# Mutating a minibinder against a Hyalangium thioredoxin family protein

The starting design was a helical minibinder of 65 residues with no convincingly predicted placement on its target, a thioredoxin family protein from Hyalangium. All structures and binding outcomes here came from computer prediction, and none was measured experimentally.

Target sequence: MSGKPQEVNGEALARAVASSPVPVLVDLWAPWCAPCRAATPVVEAVGKAQAGRLLVLKLNTDEHPQAASALGVRGIPTFVVYAQGREVARRSGLMPRAEMERWVMEAQGGSAGMRT

Starting binder: DRELEEFIREVVAGLDDPEVVGFLIRGYFRRRGLRADPARLREIRRILERREAPSRYRVVERILR

Structure prediction before any mutation:
Amino acid sequence: MSGKPQEVNGEALARAVASSPVPVLVDLWAPWCAPCRAATPVVEAVGKAQAGRLLVLKLNTDEHPQAASALGVRGIPTFVVYAQGREVARRSGLMPRAEMERWVMEAQGGSAGMRT
Amino acid sequence: DRELEEFIREVVAGLDDPEVVGFLIRGYFRRRGLRADPARLREIRRILERREAPSRYRVVERILR
Repeated sequence: MSGKPQEVNGEALARAVASSPVPVLVDLWAPWCAPCRAATPVVEAVGKAQAGRLLVLKLNTDEHPQAASALGVRGIPTFVVYAQGREVARRSGLMPRAEMERWVMEAQGGSAGMRT
Repeated sequence: DRELEEFIREVVAGLDDPEVVGFLIRGYFRRRGLRADPARLREIRRILERREAPSRYRVVERILR
């Protein structure tokens, strides 16, 4: 697994979240959104750094509005981390690579200690 | 197996990368306690050929072994 972000529709996203043996980072974006486009190299770098340990997906909210609505997306870019089929973290807005890397790693570790 | 076919259909329709497809099928099997025995590999191949994705089978098979 290269860690390269993969474009998905809503059905593939749901299946990936339910079945992935590793955490999933989802980048919810749209072509008109300049901060979303600026986030692309950041998300790519995070995925590369965790190749084999993180599945990175992108969902175009313009092309898949029903999926975006079902996920409760209110603004873009939005980033969601899933572990073991459950959402464990969510954050909106562009962030620097080091910050996203820390956030994703904390989401993975925090989910291991979370009580629900 | 109708459940497996539906899973693969939805993943293949929404994803192109055969390594990711194989990875997700492996997760599907692990979650259900299933093994990628020869009968299941033949079923996966049949499903992928029906979706006009026969080249993906070789990569998927490698991942599941």

## 1. Tyr28Phe

Tyr28Phe was computed to bind more weakly than the starting design. It removed a hydroxyl from the binder's second helix, but neither version had a reliable pose, so contacts could not explain the loss.

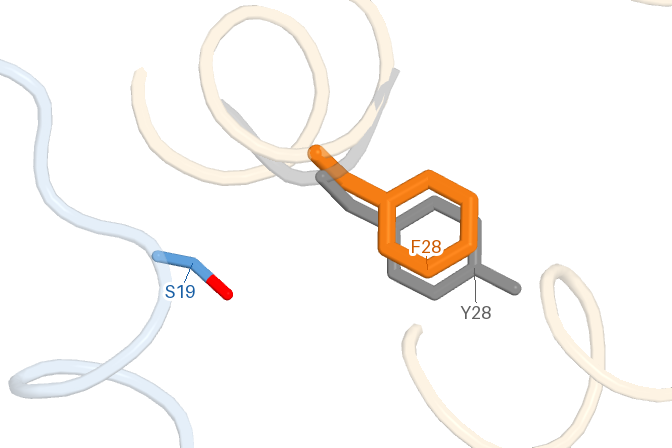
Tyr28Phe near target Ser19, with the old side chain gray, the new one orange and target residues blue. Throughout, dashed lines are the polar contacts of just the one model drawn; the discussion ignores those that don't recur across predictions.

## 2. Gly14Leu

For predicted binding, Gly14Leu was detrimental. Leucine added bulk to the first helix where there had been no side chain. With the placement still uncertain, no particular clash could be blamed.

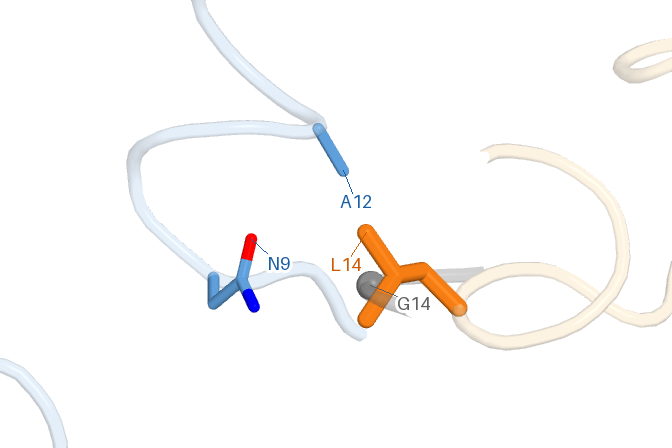
Gly14Leu with target Asn9 and Ala12.

## 3. Ala13Pro

The Ala13Pro mutant was expected to bind less avidly than the running best, still the starting design. Proline lacks a backbone NH and may have disturbed the first helix. Again, no dependable pose emerged.

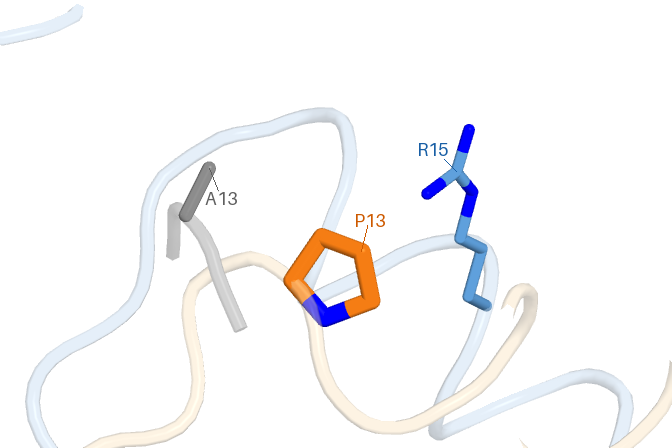
Ala13Pro with target Arg15.

## 4. Val20Ser

With Val20Ser, predicted binding went down. A small polar side chain replaced a hydrophobic one in the second helix, but the docking remained too uncertain to say what was lost.

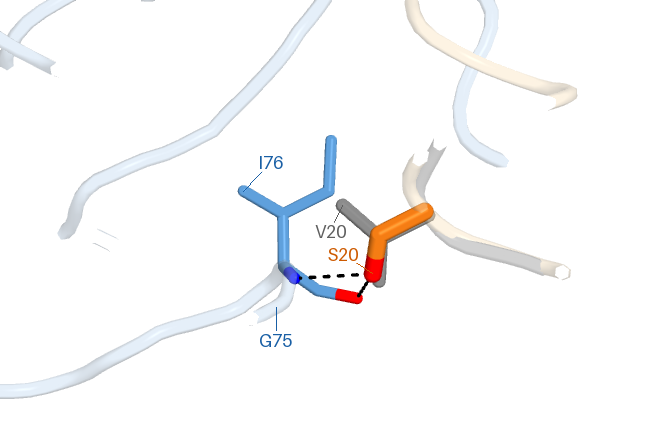
Val20Ser with target Gly75 and Ile76, the old binder laid onto the new pose.

## 5. Pro54Ala

Pro54Ala gave much tighter computed binding and became the running best. The binder now had a credible pose, yet Ala54, in the fourth helix, made no consistent target contact. The effect was presumably indirect, perhaps because alanine suited that helix better and steadied the fold.

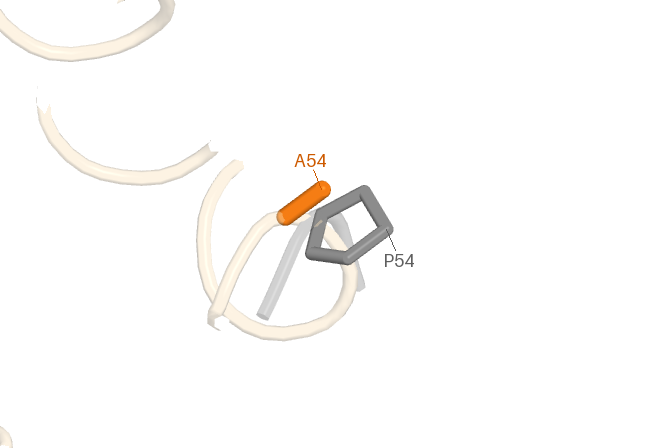
Pro54Ala, with no target residue close enough to be drawn.

## 6. Asp17Glu/Glu19Lys

Asp17Glu/Glu19Lys was highly detrimental to modelled binding. The binder's loop residue Asp17 had hydrogen-bonded to and rested against target Gln6, while Glu19, in the second helix, had grazed target Met1. Lengthening one acid and reversing the other's charge left no reliable pose, and neither mutation could be singled out.

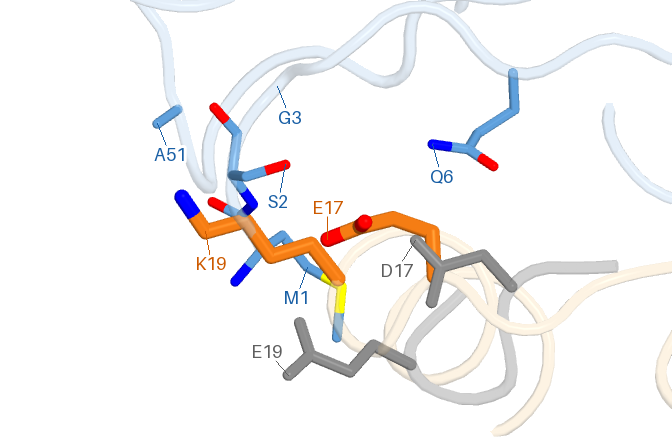
Asp17Glu/Glu19Lys laid onto the earlier pose, with target Met1, Ser2, Gly3, Gln6 and Ala51.

## 7. Tyr28Phe

Now combined with Ala54, Tyr28Phe was predicted to bind less avidly than the running best. Both rings only brushed target Ser19, so the contacts offered no clear reason to prefer the hydroxyl.

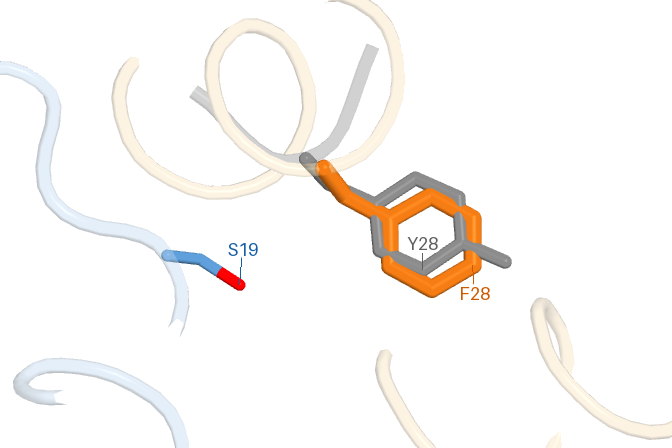
Tyr28Phe with target Ser19.

## 8. Glu19Asp

Glu19Asp sent predicted binding sharply down. Glu19 had only light contact with target Met1, yet shortening it by one methylene left the placement uncertain. The charge was unchanged, so glutamate's reach or greater helix propensity may have mattered.

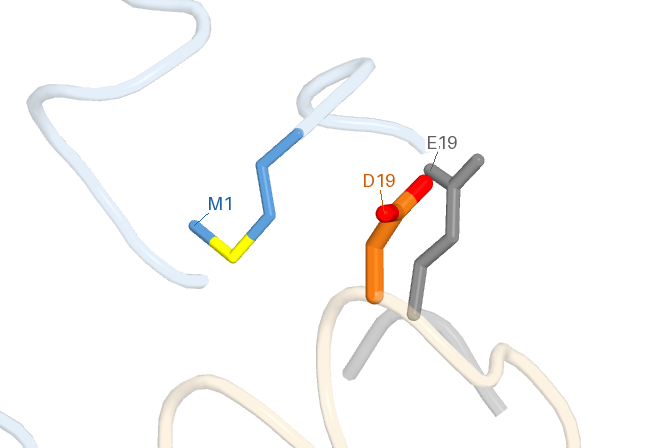
Glu19Asp with target Met1.

## 9. Val11Leu

Tighter binding was computed for Val11Leu, which joined Ala54 in the running best. Val11, in the first helix, had packed against target Arg15, whereas leucine only skimmed Ala12 and Arg15. Closer packing was therefore an unlikely explanation. Leucine generally suits a helix better than beta-branched valine, which may have helped.

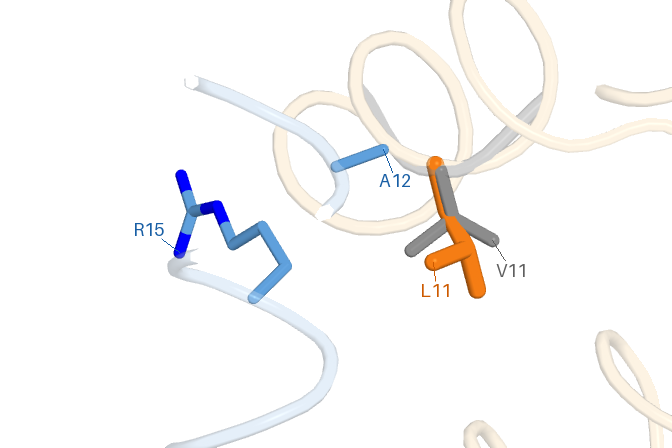
Val11Leu with target Ala12 and Arg15.

## 10. Gly14Tyr/Asp17Glu

In the prediction, Gly14Tyr/Asp17Glu was severely detrimental. Binder Gly14 had lain lightly along target Glu7, Val8, Asn9 and Ala12, and Asp17 had hydrogen-bonded to Gln6. The mutant had no trustworthy pose. A tyrosine ring may not have fitted where glycine sat, though the second mutation prevented a clean attribution.

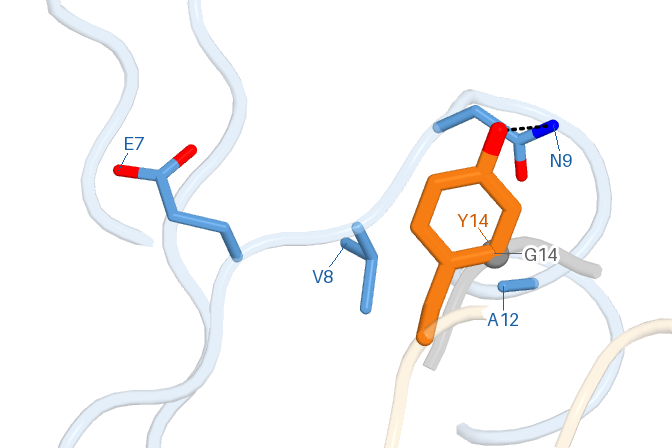
Gly14Tyr with target Glu7, Val8, Asn9 and Ala12.

## 11. Leu11Ile

The Leu11Ile mutant was expected to bind far less avidly than the running best. Isoleucine packed against target Arg15, as valine had, and binder Glu6 gained a salt bridge to that arginine. These gains did not explain the drop, but a penalty for beta branching would fit both valine and isoleucine.

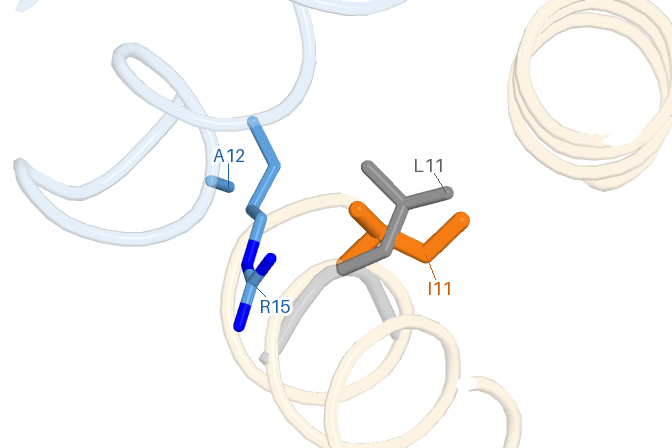
Leu11Ile with target Ala12 and Arg15.

## 12. Asp17Glu/Arg31Gln

Predicted binding went up with Asp17Glu/Arg31Gln, and both mutations were carried forward with Leu11 and Ala54. Glu17 still lay against target Gln6 but lost the hydrogen bond. In the second helix, Gln31 kept arginine's hydrogen bond to the backbone of target Ala18 while giving up its packing on Ala18 and Ser19.

Binder Leu24 also gained a backbone hydrogen bond to target Ser19, suggesting that the helix had settled differently. Neither mutation could take sole credit, but Glu17 was evidently compatible with a good pose.

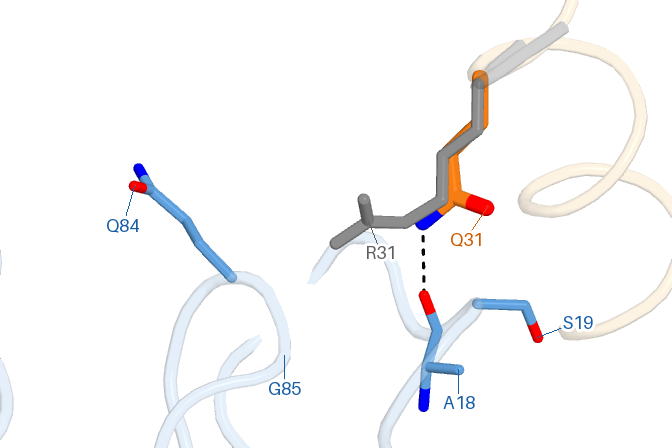
Arg31Gln with target Ala18, Ser19, Gln84 and Gly85.

## 13. Leu11Ile

On the updated running best, Leu11Ile gave weaker computed binding. Firmer packing on target Arg15 again replaced light contact with Ala12 and Arg15. The penalty was smaller this time, but leucine was preferred in both backgrounds.

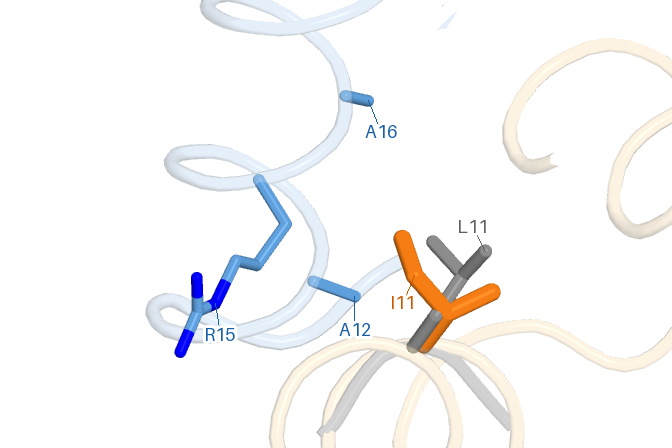
Leu11Ile with target Ala12, Arg15 and Ala16.

## 14. Ala13Arg/Tyr28Ile

Ala13Arg/Tyr28Ile was strongly detrimental to predicted binding. Arg13, like alanine, only grazed target Asn9, while Ile28 pressed more closely on Ser19 than tyrosine had. Binder Leu11 gained packing on target Ala12, but binder Glu10 lost its salt bridge to Arg15. The first helix may have shifted, and either mutation could have been responsible.

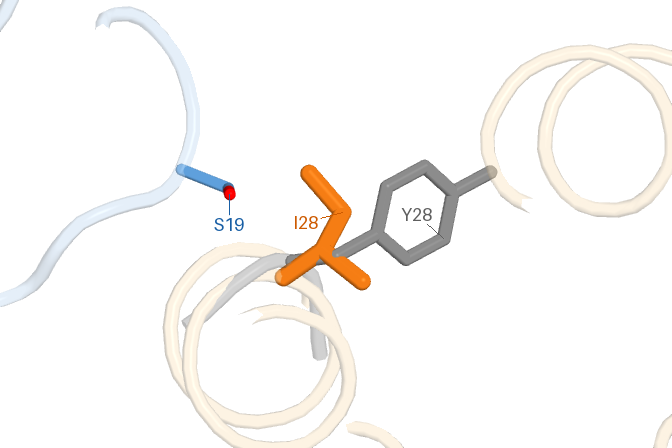
Tyr28Ile with target Ser19.

## 15. Phe23Met

The Phe23Met mutant was predicted to bind less avidly than the running best. Phe23, in the second helix, had packed against target Met1, Pro21 and Val22. Methionine kept those partners and also reached Leu55, so a flat, rigid ring perhaps suited this hydrophobic patch better than a flexible chain.

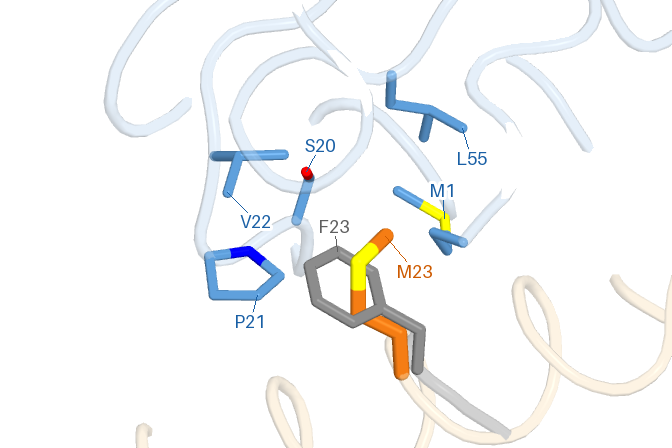
Phe23Met with target Met1, Ser20, Pro21, Val22 and Leu55.

## 16. Gln31Leu

Gln31Leu brought predicted binding down. Leucine packed on target Ser19, but its side chain could not hydrogen-bond to the Ala18 backbone. Binder Leu24 also lost its backbone bond to Ser19, while Leu11 gained packing on target Ala12. The added packing apparently did not repay the lost polar contacts.

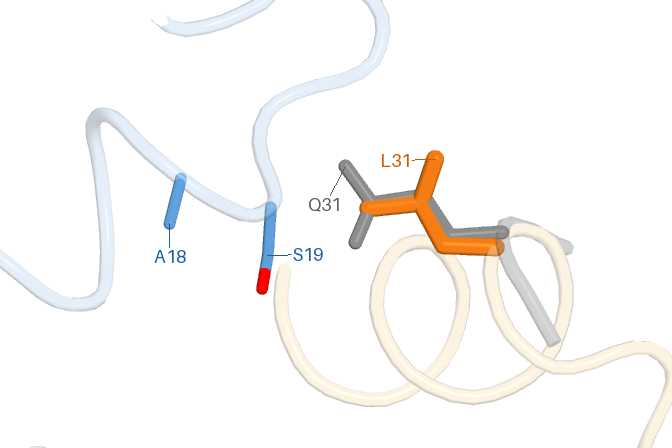
Gln31Leu with target Ala18 and Ser19.

## 17. Glu10Tyr

Computed binding was essentially unaltered by Glu10Tyr, and the running best kept glutamate. In the first helix, tyrosine preserved the packing on target Glu11 and Arg15 but lost the salt bridge to Arg15. Binder Leu11 gained packing on target Ala12. The bridge was probably either a minor contributor or offset by packing.

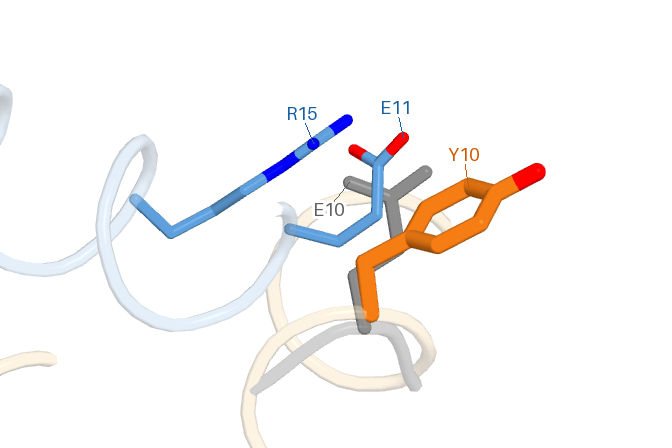
Glu10Tyr with target Glu11 and Arg15.

## 18. Leu24Ala

For modelled binding, Leu24Ala was very detrimental. Leu24 had reached from the second helix to target Ala16, Ser20 and Leu55, with its backbone bonded to Ser19. Trimming it to a methyl group left no reliable pose, suggesting that leucine served as a hydrophobic anchor.

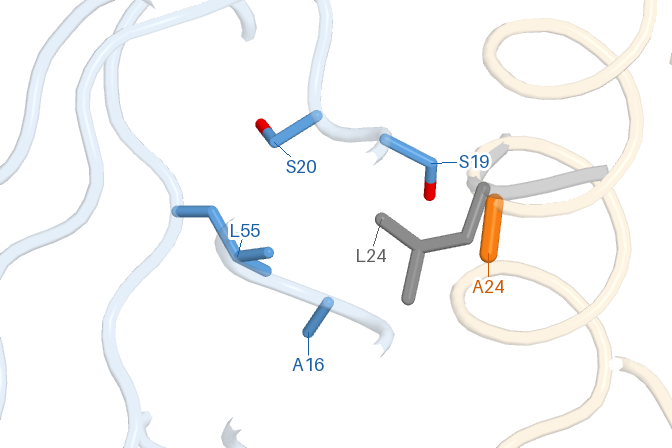
Leu24Ala laid onto the earlier pose, with target Ala16, Ser19, Ser20 and Leu55.

## 19. Phe23Ala

The Phe23Ala mutant was expected to bind much less avidly than the running best. Alanine still touched target Met1 but no longer reached Pro21 or Val22, and binder Gly14 lost its backbone hydrogen bond to target Asn9. New links from binder Glu6 to Arg15 and from binder Glu17 to Gln6 apparently could not make up for the missing ring.

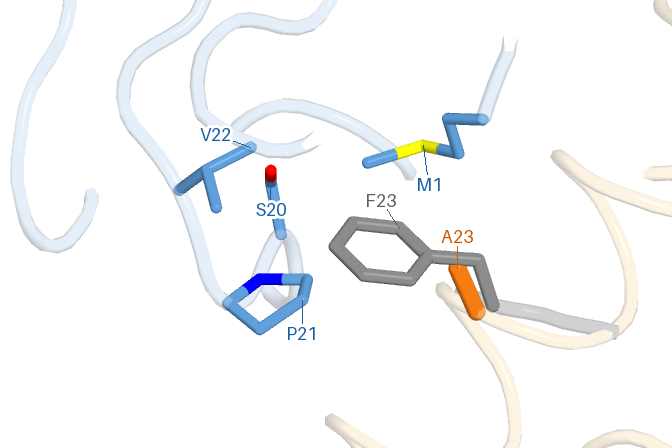
Phe23Ala with target Met1, Ser20, Pro21 and Val22.

## The final design and what the target wants

The best design overall carried Val11Leu/Asp17Glu/Arg31Gln/Pro54Ala. It had a confidently modelled interface and far better predicted binding than the start.

Final binder: DRELEEFIRELVAGLDEPEVVGFLIRGYFRQRGLRADPARLREIRRILERREAASRYRVVERILR

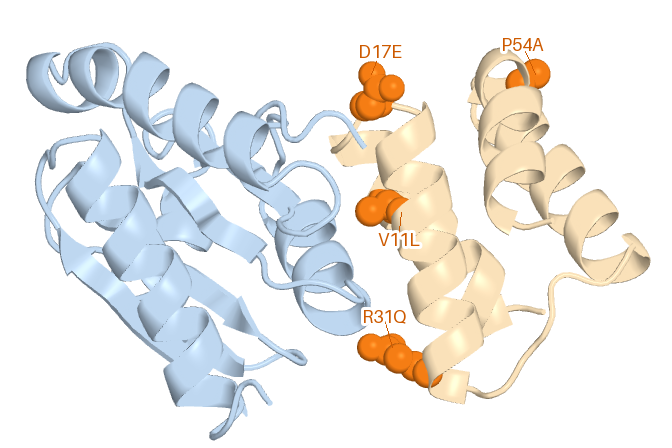
The final complex, with the target pale blue, the binder pale orange and side chains that differ from the start as orange spheres.

The predictions favored large hydrophobic side chains on the binder's second helix: Phe23 against target Met1, Pro21 and Val22, and Leu24 against Ala16, Ser20 and Leu55. Position 31 seemed to need a hydrogen-bond donor such as glutamine for the target's Ala18 backbone.

On the first helix, they favored leucine at 11 and glycine at 14, whose backbone bonded to target Asn9. Position 10 accepted glutamate or tyrosine against target Glu11 and Arg15. Binder Phe7 on Arg15 and Ser19, Leu15 on Val8, and Glu17 and Val20 on Gln6 completed the interface, although their individual contributions were not established.

The predictions argued against shrinking Phe23 or Leu24, beta branching at 11, bulk at 14, leucine at 31, proline at 13 or 54, and replacing Glu19 or Tyr28, despite the light contacts of those last two. Extra contacts alone were a poor guide, since several mutants gained them and still had weaker predicted binding.